Nanobody mutants against a glutamine amidotransferase domain-containing protein

The starting design was a 123-residue nanobody (VHH), modelled against a glutamine amidotransferase domain-containing protein from Methanosarcinales.

Target sequence: MTDVMLIWDNPLLFEKLFEENGLKCQRVLSTSIGTPFLPACKCVIVPTGFANSAYTKILPGIERNSKAFEKFVSAGGSLVVFGALVTKYDHSWLPMQLTYIEKHGETHLHRVGEHEAQWIVENPGQMVECDGYFSETDGDIILRNDDDQAVMVVKKVGGGMIIATSVHEFPSPGFLGCVMENARRSKI

Starting design: EVQLVESGGGLVKPGGSLRLSCAASGRTSSIHGMAWFRQAPGKEREFVSAISRKGITDYADSVKGRFTISRDNAKNSLYLQMNSLRAEDTAVYYCAASRLPFGPGLEEYYFYWGQGTLVTVSS

The two are predicted to dock like this:
């Protein structure tokens, strides 16, 4: 039974993070999205660097499968999208307005309202690296950097949610718990 | 810029142990995933082990159970404890670092490289 589906074309340490937290992770190519052979899962993760061809070739498969992502989230799945790692990226494949601007730097994370995903790092007073910020969005901004720029945005879509973040760190166990507890198993 | 300098290589008998170190300097805040690679004579460079900033590790099957990767983030240092060494472990060992937090086992993900340290396992 699959908990997390990680979209990437090569093994990542990210897979080990899930195993260490008792979560079953399956890494899949973006060309597999929408096929009948993928198992249902609670969470789909699009890792840091997904739009940068120096790191991976998954972007075309992601961009042509916008309907599969919307269907998955609407049915109750959690979709987590990390930093694109290109100068500017509009996320046209998401059912939301979301523009990413690449700008690497260390910052404190400032919480906006209350949301369990805000605990993506365990020590709230520590400086963390963000690889960018979101300059335009119709989602709910829940974390800002020291320059008051959005670094985590959430949008509910049907029964599920989309979480986009430029936080450049492995997510905490609390964050993983949040995305699992609020999700239903769905097909992508 | 980031600079990586390996040390601790040398000659060791089969079954012996050796500890490699790698010191990072420069803009070390850019360092997230770190790894060891090795290149034996006449072979392609191959992955040995990787470690994230949070201590999540991975190992090549050929070294699993014998080698232990670790790091000291305060000292910006990476280590490889090599036990039960075999002749096939003879290689130049390279320290590598990535800006990606998810440090994969492919060398194209690593931007920064040391010059290598030679390990020879010989009777």
């Amino acid at each position: 039974m699959t908990d997390v589906m990680l979209i990437w074309d090569n093994p990542l340490l990210f897979e080990k993070l899930f195993e260490e937290n008792g979560l079953k992770c399956q890494r899949v190519l973006s060309t597999s999205i929408g096929t009948p052979f993928l198992p249902a899962c609670k969470c789909v993760i699009v890792p840091t660097g997904f739009a940068n061809s120096a790191y991976t070739k998954i972007l075309p498969g992601i961009e042509r499968n916008s309907k599969a992502f919307e269907k998955f989230v609407s049915a109750g799945g959690s979709l987590v999208v990390f930093g694109a790692l290109v100068t500017k990226y509009d996320h046209s494949w998401l059912p939301m307005q979301l523009t990413y601007i690449e700008k690497h730097g260390e910052t404190h994370l400032h919480r906006v309202g209350e949301h369990e995903a805000q605990w993506i790092v365990e020590n709230p007073g520590q400086m963390v690296e963000c690889d960018g910020y979101f300059s335009e969005t119709d989602g709910d901004i829940i974390l800002r950097n020291d320059d008051d720029q959005a670094v985590m945005v959430v949008k509910k879509v049907g029964g599920g949610m989309i979480i986009a973040t430029s936080v450049h760190e492995f997510p905490s166990p609390g964050f993983l718990g949040c995305v699992m507890e609020n999700a239903r198993r769905s097909k992508i | 810029e980031v600079q990586l300098v390996e040390s601790g290589g040398g000659l060791v008998k089969p079954g012996g142990s050796l500890r490699l170190s790698c010191a990072a300097s420069g803009r070390t805040s850019s360092i997230h995933g770190m790894a060891w690679f090795r290149q034996a004579p006449g072979k392609e460079r191959e992955f040995v082990s990787a470690i994230s900033r949070k201590g999540i590790t991975d190992y090549a099957d050929s070294v699993k159970g014998r080698f232990t990767i670790s790091r000291d983030n305060a000292k910006n240092s990476l280590y490889l404890q090599m036990n039960s060494l075999r002749a096939e472990d003879t290689a130049v060992y390279y320290c590598a670092a990535s800006r990606l937090p998810f440090g994969p086992g492919l060398e194209e993900y690593y931007f920064y490289w040391g010059q290598g340290t030679l390990v020879t396992v010989s009777s």

The binder's CDR3 lay across several target loops, with Phe102 among target Phe14, Pro47, Thr48 and Phe170, and with Leu100 and Tyr109 against target Tyr55. CDR2 covered target Phe170 and the helix carrying Leu13, Lys16 and Leu17, while His32 of CDR1 rested on target Glu129 and His168. Residues are numbered sequentially along each chain, without an antibody numbering scheme.

All structures and binding changes were computed, and none was checked by experiment. Each mutant was built on the best design so far, called the template, and compared with it.

1. Note re phenylalanine in place of Ser52: predicted to weaken affinity greatly. The small CDR2 serine had sat against target Phe170, and the mutant could not be placed reliably on the target. There was probably no room for a second ring.

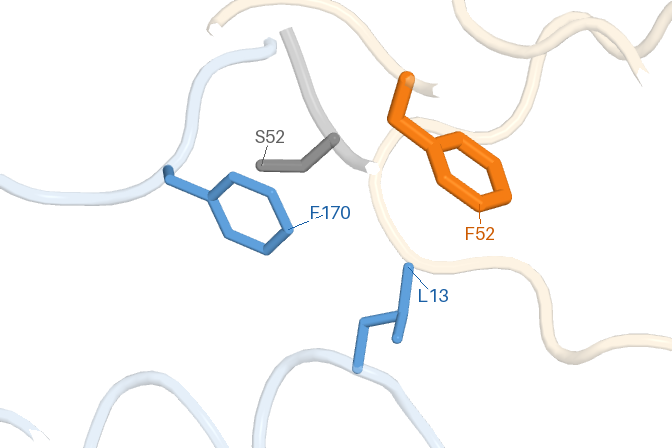
Phenylalanine in place of Ser52 near target Leu13 and Phe170, with the old side chain gray, the new one orange and target residues blue. The close-ups each come from a single predicted structure, whose polar contacts are dashed; the text counts only contacts that most of the models share.

2. With lysine in place of Arg99, the binder was expected to bind about equally well. This CDR3 residue hydrogen-bonded to target His168 through its own backbone, which lysine could do just as arginine had. The template kept arginine.

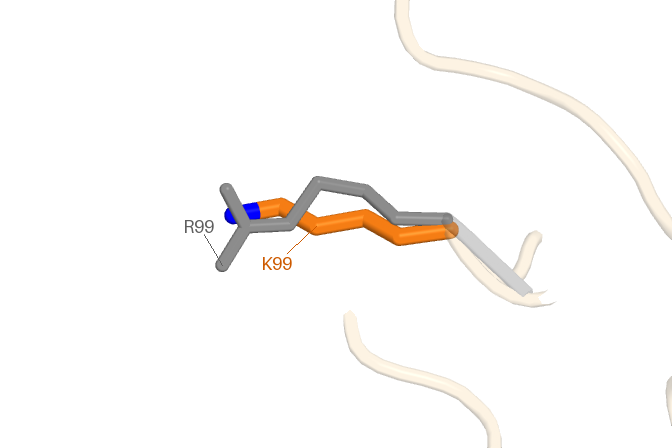
Lysine in place of Arg99, with no target residue near enough to be drawn.

3. Flagging glutamate in place of Ile56: predicted to be far looser than the template. The CDR2 isoleucine had nestled against target Lys16, Leu17 and Phe170, and the mutant gave no dependable complex. Even with a lysine nearby, a carboxylate seemed poorly suited to this largely nonpolar patch.

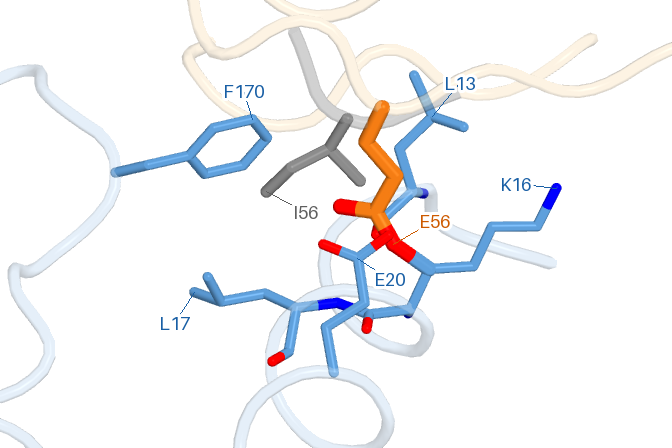
Glutamate in place of Ile56, with target Leu13, Lys16, Leu17, Glu20 and Phe170.

4. Note re isoleucine in place of His32: computed to weaken affinity. Histidine had lain against target Glu129 and His168, but the mutant's position was too uncertain to assign contacts. A branched hydrocarbon was plausibly a poor partner for these polar residues.

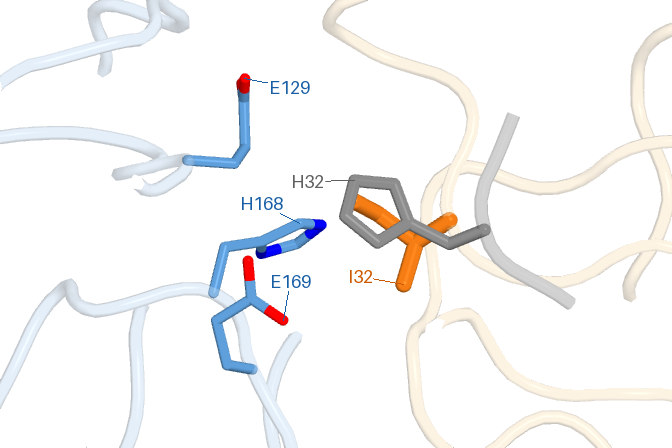
Isoleucine in place of His32, with target Glu129, His168 and Glu169.

5. With tyrosine in place of His32, the binder was predicted to bind worse. Again no trustworthy arrangement emerged. A larger polar ring evidently could not stand in for histidine either, suggesting that both size and hydrogen-bonding pattern mattered beside target Glu129 and His168.

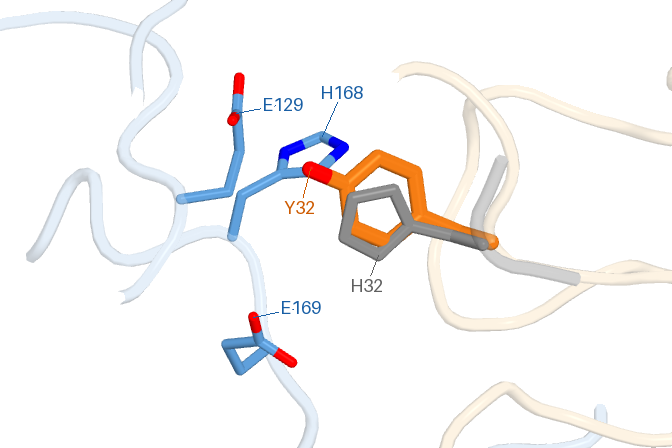
Tyrosine in place of His32, with target Glu129, His168 and Glu169.

6. Flagging leucine in place of Thr57: probably indistinguishable from the template in predicted affinity. The CDR2 threonine had only grazed target Leu13 and Lys16, and leucine brushed those and Glu20 just as lightly. A salt bridge appeared between binder Arg99 and target Glu129 without evident benefit, and threonine stayed.

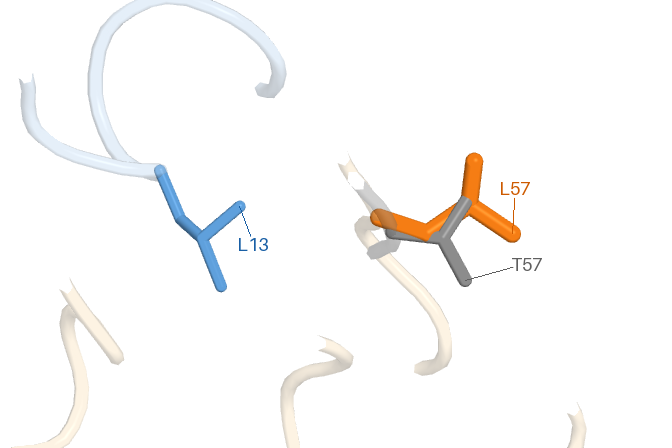
Leucine in place of Thr57, with target Leu13.

7. Note re alanine in place of Thr57 together with arginine in place of Gly103: predicted to weaken affinity greatly. Both original residues had skimmed target Leu13, and the mutant had no reliable placement. Since position 57 had tolerated leucine, suspicion fell on the arginine, which may have crowded or distorted CDR3. Neither mutation was tested alone.

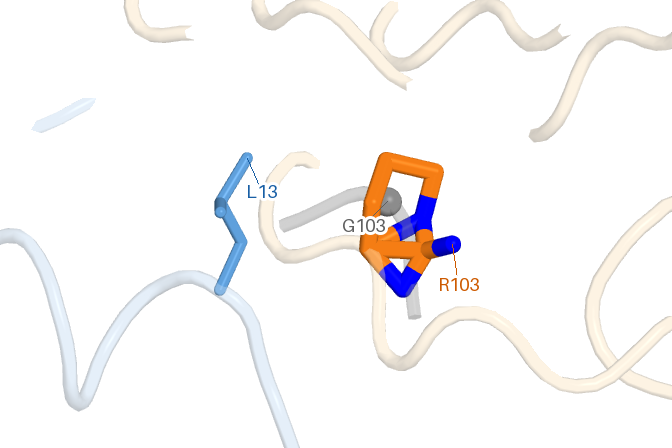
Arginine in place of Gly103, with target Leu13.

8. With glutamine in place of Leu100, the binder was expected to bind about as well as before. Leucine's contact with target Tyr55 gave way to a hydrogen bond to the backbone of target Thr48, and binder Pro104 came off target Leu12. The gain and losses may have cancelled, and the template was unchanged.

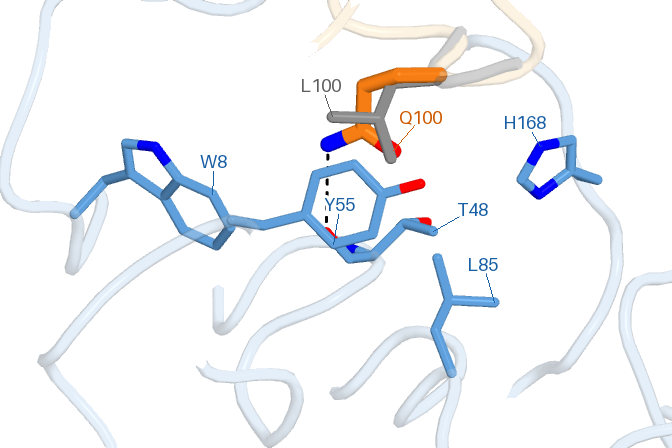
Glutamine in place of Leu100, with target Trp8, Thr48, Tyr55, Leu85 and His168.

9. Flagging arginine in place of Lys54 together with aspartate in place of Phe111: predicted to be tighter than the template. In CDR2, lysine had hydrogen-bonded to the backbone of target Phe170, whereas arginine formed a salt bridge with target Glu122. In CDR3, phenylalanine had made no lasting contact, and aspartate only brushed target Tyr55. The new charge pair was a plausible cause, but the mutations were not separated. Both entered the template.

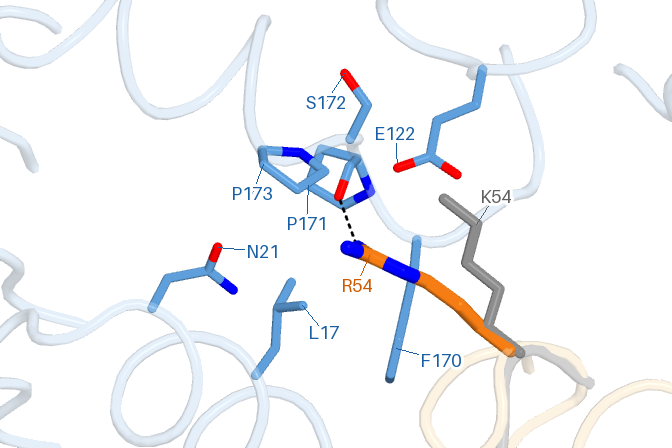
Arginine in place of Lys54, with target residues including Glu122, Phe170 and Pro171.

10. Note re valine in place of Gly33: computed to improve affinity. The CDR1 glycine had made no persistent contact, while valine reached target Leu13, probably filling a gap with nonpolar surface. That apparently outweighed the lost contact between binder Pro104 and target Leu12. Valine was carried forward.

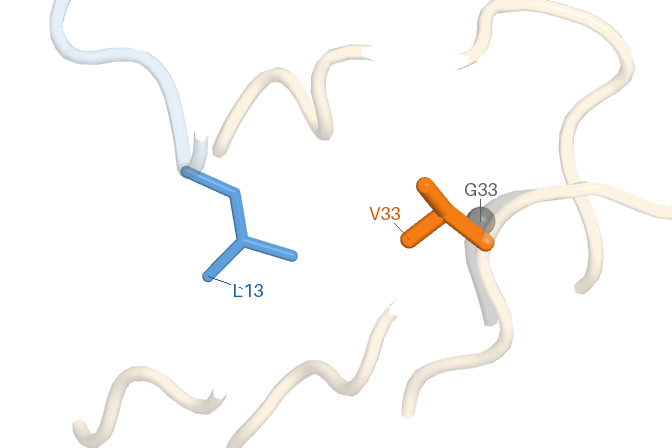
Valine in place of Gly33, with target Leu13.

11. With alanine in place of Gly105, the binder was predicted to bind about equally well. Either residue made only glancing contact with target Pro11. Elsewhere in CDR3, Pro104 regained target Leu12, but Phe102 lost a backbone hydrogen bond with target Phe14, and Tyr109 lost its bond to target Asn10. The methyl group seemed merely to redistribute contacts, and glycine stayed.

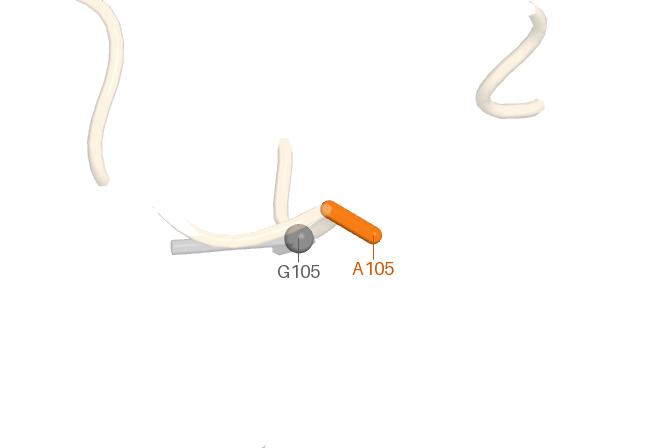
Alanine in place of Gly105, with no target residue near enough to be drawn.

12. Flagging arginine in place of Pro101: expected to be looser than the template. Proline had rested on target Thr48 and His168. Arginine stretched along target Phe82, His168, Glu169 and Phe170 and hydrogen-bonded to the Glu169 backbone. Its CDR3 neighbours also gained contacts, but binder Phe102 lost its backbone hydrogen bonds with target Leu13 and Phe14, along with its packing against Phe14. The rigid proline had probably held the loop in register, and it was retained.

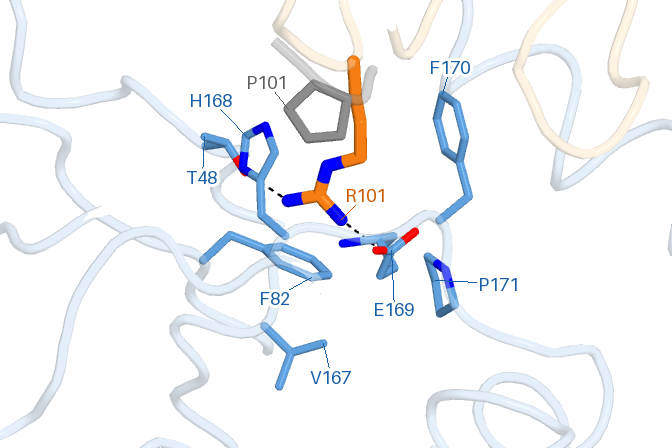
Arginine in place of Pro101, with target residues including Thr48, Phe82, His168, Glu169 and Phe170.

13. Note re phenylalanine in place of Tyr109: predicted to improve affinity. Tyrosine had leaned on target Tyr55 and hydrogen-bonded to its backbone and to target Asn10. Phenylalanine gave up those bonds and settled against target Asn10, Ala54 and Tyr55. Binder Phe102 also reached target Pro171, while target Pro11 gained a backbone hydrogen bond with binder Gly105 and contact with binder Leu106. Removing the hydroxyl may have let CDR3 seat more closely. This mutant became the template.

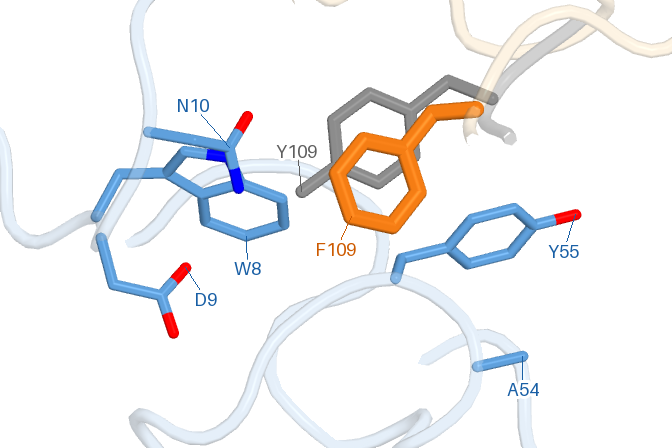
Phenylalanine in place of Tyr109, with target Trp8, Asp9, Asn10, Ala54 and Tyr55.

14. With lysine in place of Ser52, the binder was expected to bind far worse. Serine had still been tucked against target Phe170, and the mutant yielded no credible complex. A flexible, charged chain had now fared much like an aromatic ring, pointing to a size limit here.

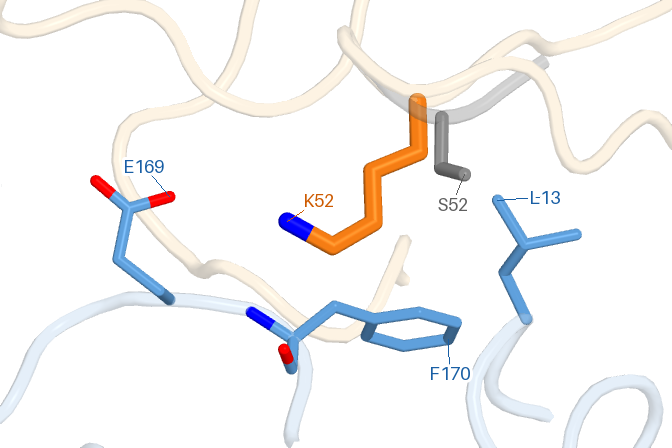
Lysine in place of Ser52, with target Leu13, Glu169 and Phe170.

15. Flagging arginine in place of Ile56: modelled as looser than the template. Arginine kept contact with target Leu17 and Phe170 and added a salt bridge to target Glu20, but lost isoleucine's hold on target Leu13 and Lys16. Among other shifts, binder Arg53 switched its salt bridge from target Glu169 to Glu129. With both charges now disfavored, nonpolar fit appeared to matter most at position 56, and isoleucine stayed.

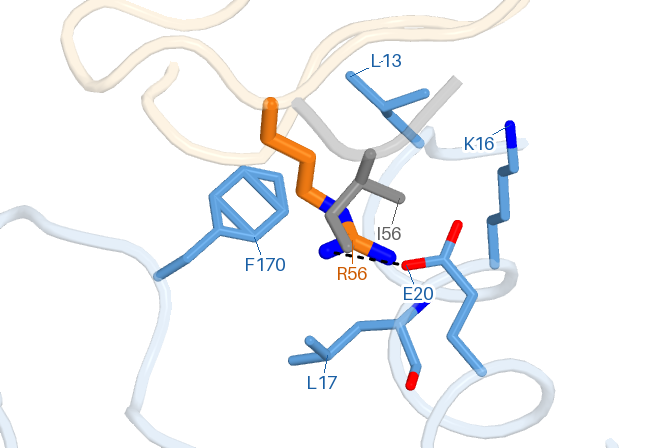
Arginine in place of Ile56, with target Leu13, Lys16, Leu17, Glu20 and Phe170.

16. Note re histidine in place of Arg99 together with tyrosine in place of Phe109: predicted to weaken affinity. Histidine preserved the backbone bond to target His168 but lacked the hydrogen bond that arginine by then made to target Tyr55. Tyrosine hydrogen-bonded to target Trp8 and the Tyr55 backbone, giving up packing against target Asn10 and Ala54. Binder His32 and Leu106 also lost their packing against target Glu129 and Pro11, respectively. Given mutant 13, the restored hydroxyl could account for the decline, leaving histidine's share unknown. Neither mutation was kept.

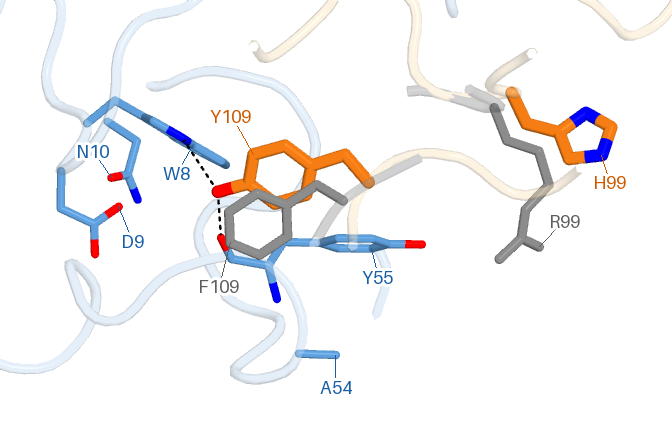
Tyrosine in place of Phe109 and histidine in place of Arg99, with target Trp8, Asp9, Asn10, Ala54 and Tyr55.

The best design overall was mutant 13, which carried Val33, Arg54, Phe109 and Asp111. It was predicted to bind far better than the starting design, and its interface was modelled with confidence.

Final design: EVQLVESGGGLVKPGGSLRLSCAASGRTSSIHVMAWFRQAPGKEREFVSAISRRGITDYADSVKGRFTISRDNAKNSLYLQMNSLRAEDTAVYYCAASRLPFGPGLEEFYDYWGQGTLVTVSS

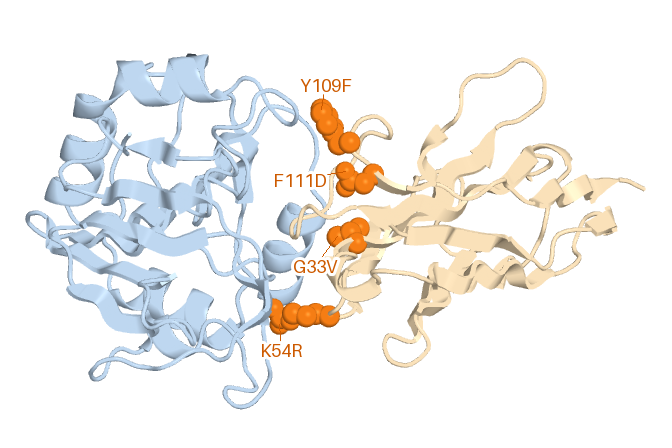
The whole final complex, with the target pale blue, the binder pale orange and side chains that differ from the start as orange spheres.

For this target, the predictions favored a closely seated CDR3. Binder Phe102 lay among target Phe14, Pro47, Phe82, Phe170 and Pro171, and the loop's backbone bonded to that of target Pro11, Leu13 and Phe14. Proline at binder position 101 seemed to support this arrangement, and a ring without a hydroxyl was preferred at 109. Conservative or modest changes at binder positions 57, 99, 100 and 105 made little difference on their own.

In the binder's other loops, the predictions favored histidine at 32 beside target Glu129 and His168, valine at 33 against target Leu13, a small serine at 52 against target Phe170, and nonpolar isoleucine at 56 on the helix. Arg54 and Asp111 were supported only as a pair. In the final model Arg54 bonded to the backbone of target Pro171, so its earlier salt bridge was not a constant feature.

The changes to avoid, by these predictions, were bulk at binder position 52, either charge at 56, isoleucine or tyrosine at 32, and arginine at 101 and possibly 103. An added salt bridge or hydrogen bond brought no predicted gain where it cost nonpolar packing or the backbone bonds of CDR3.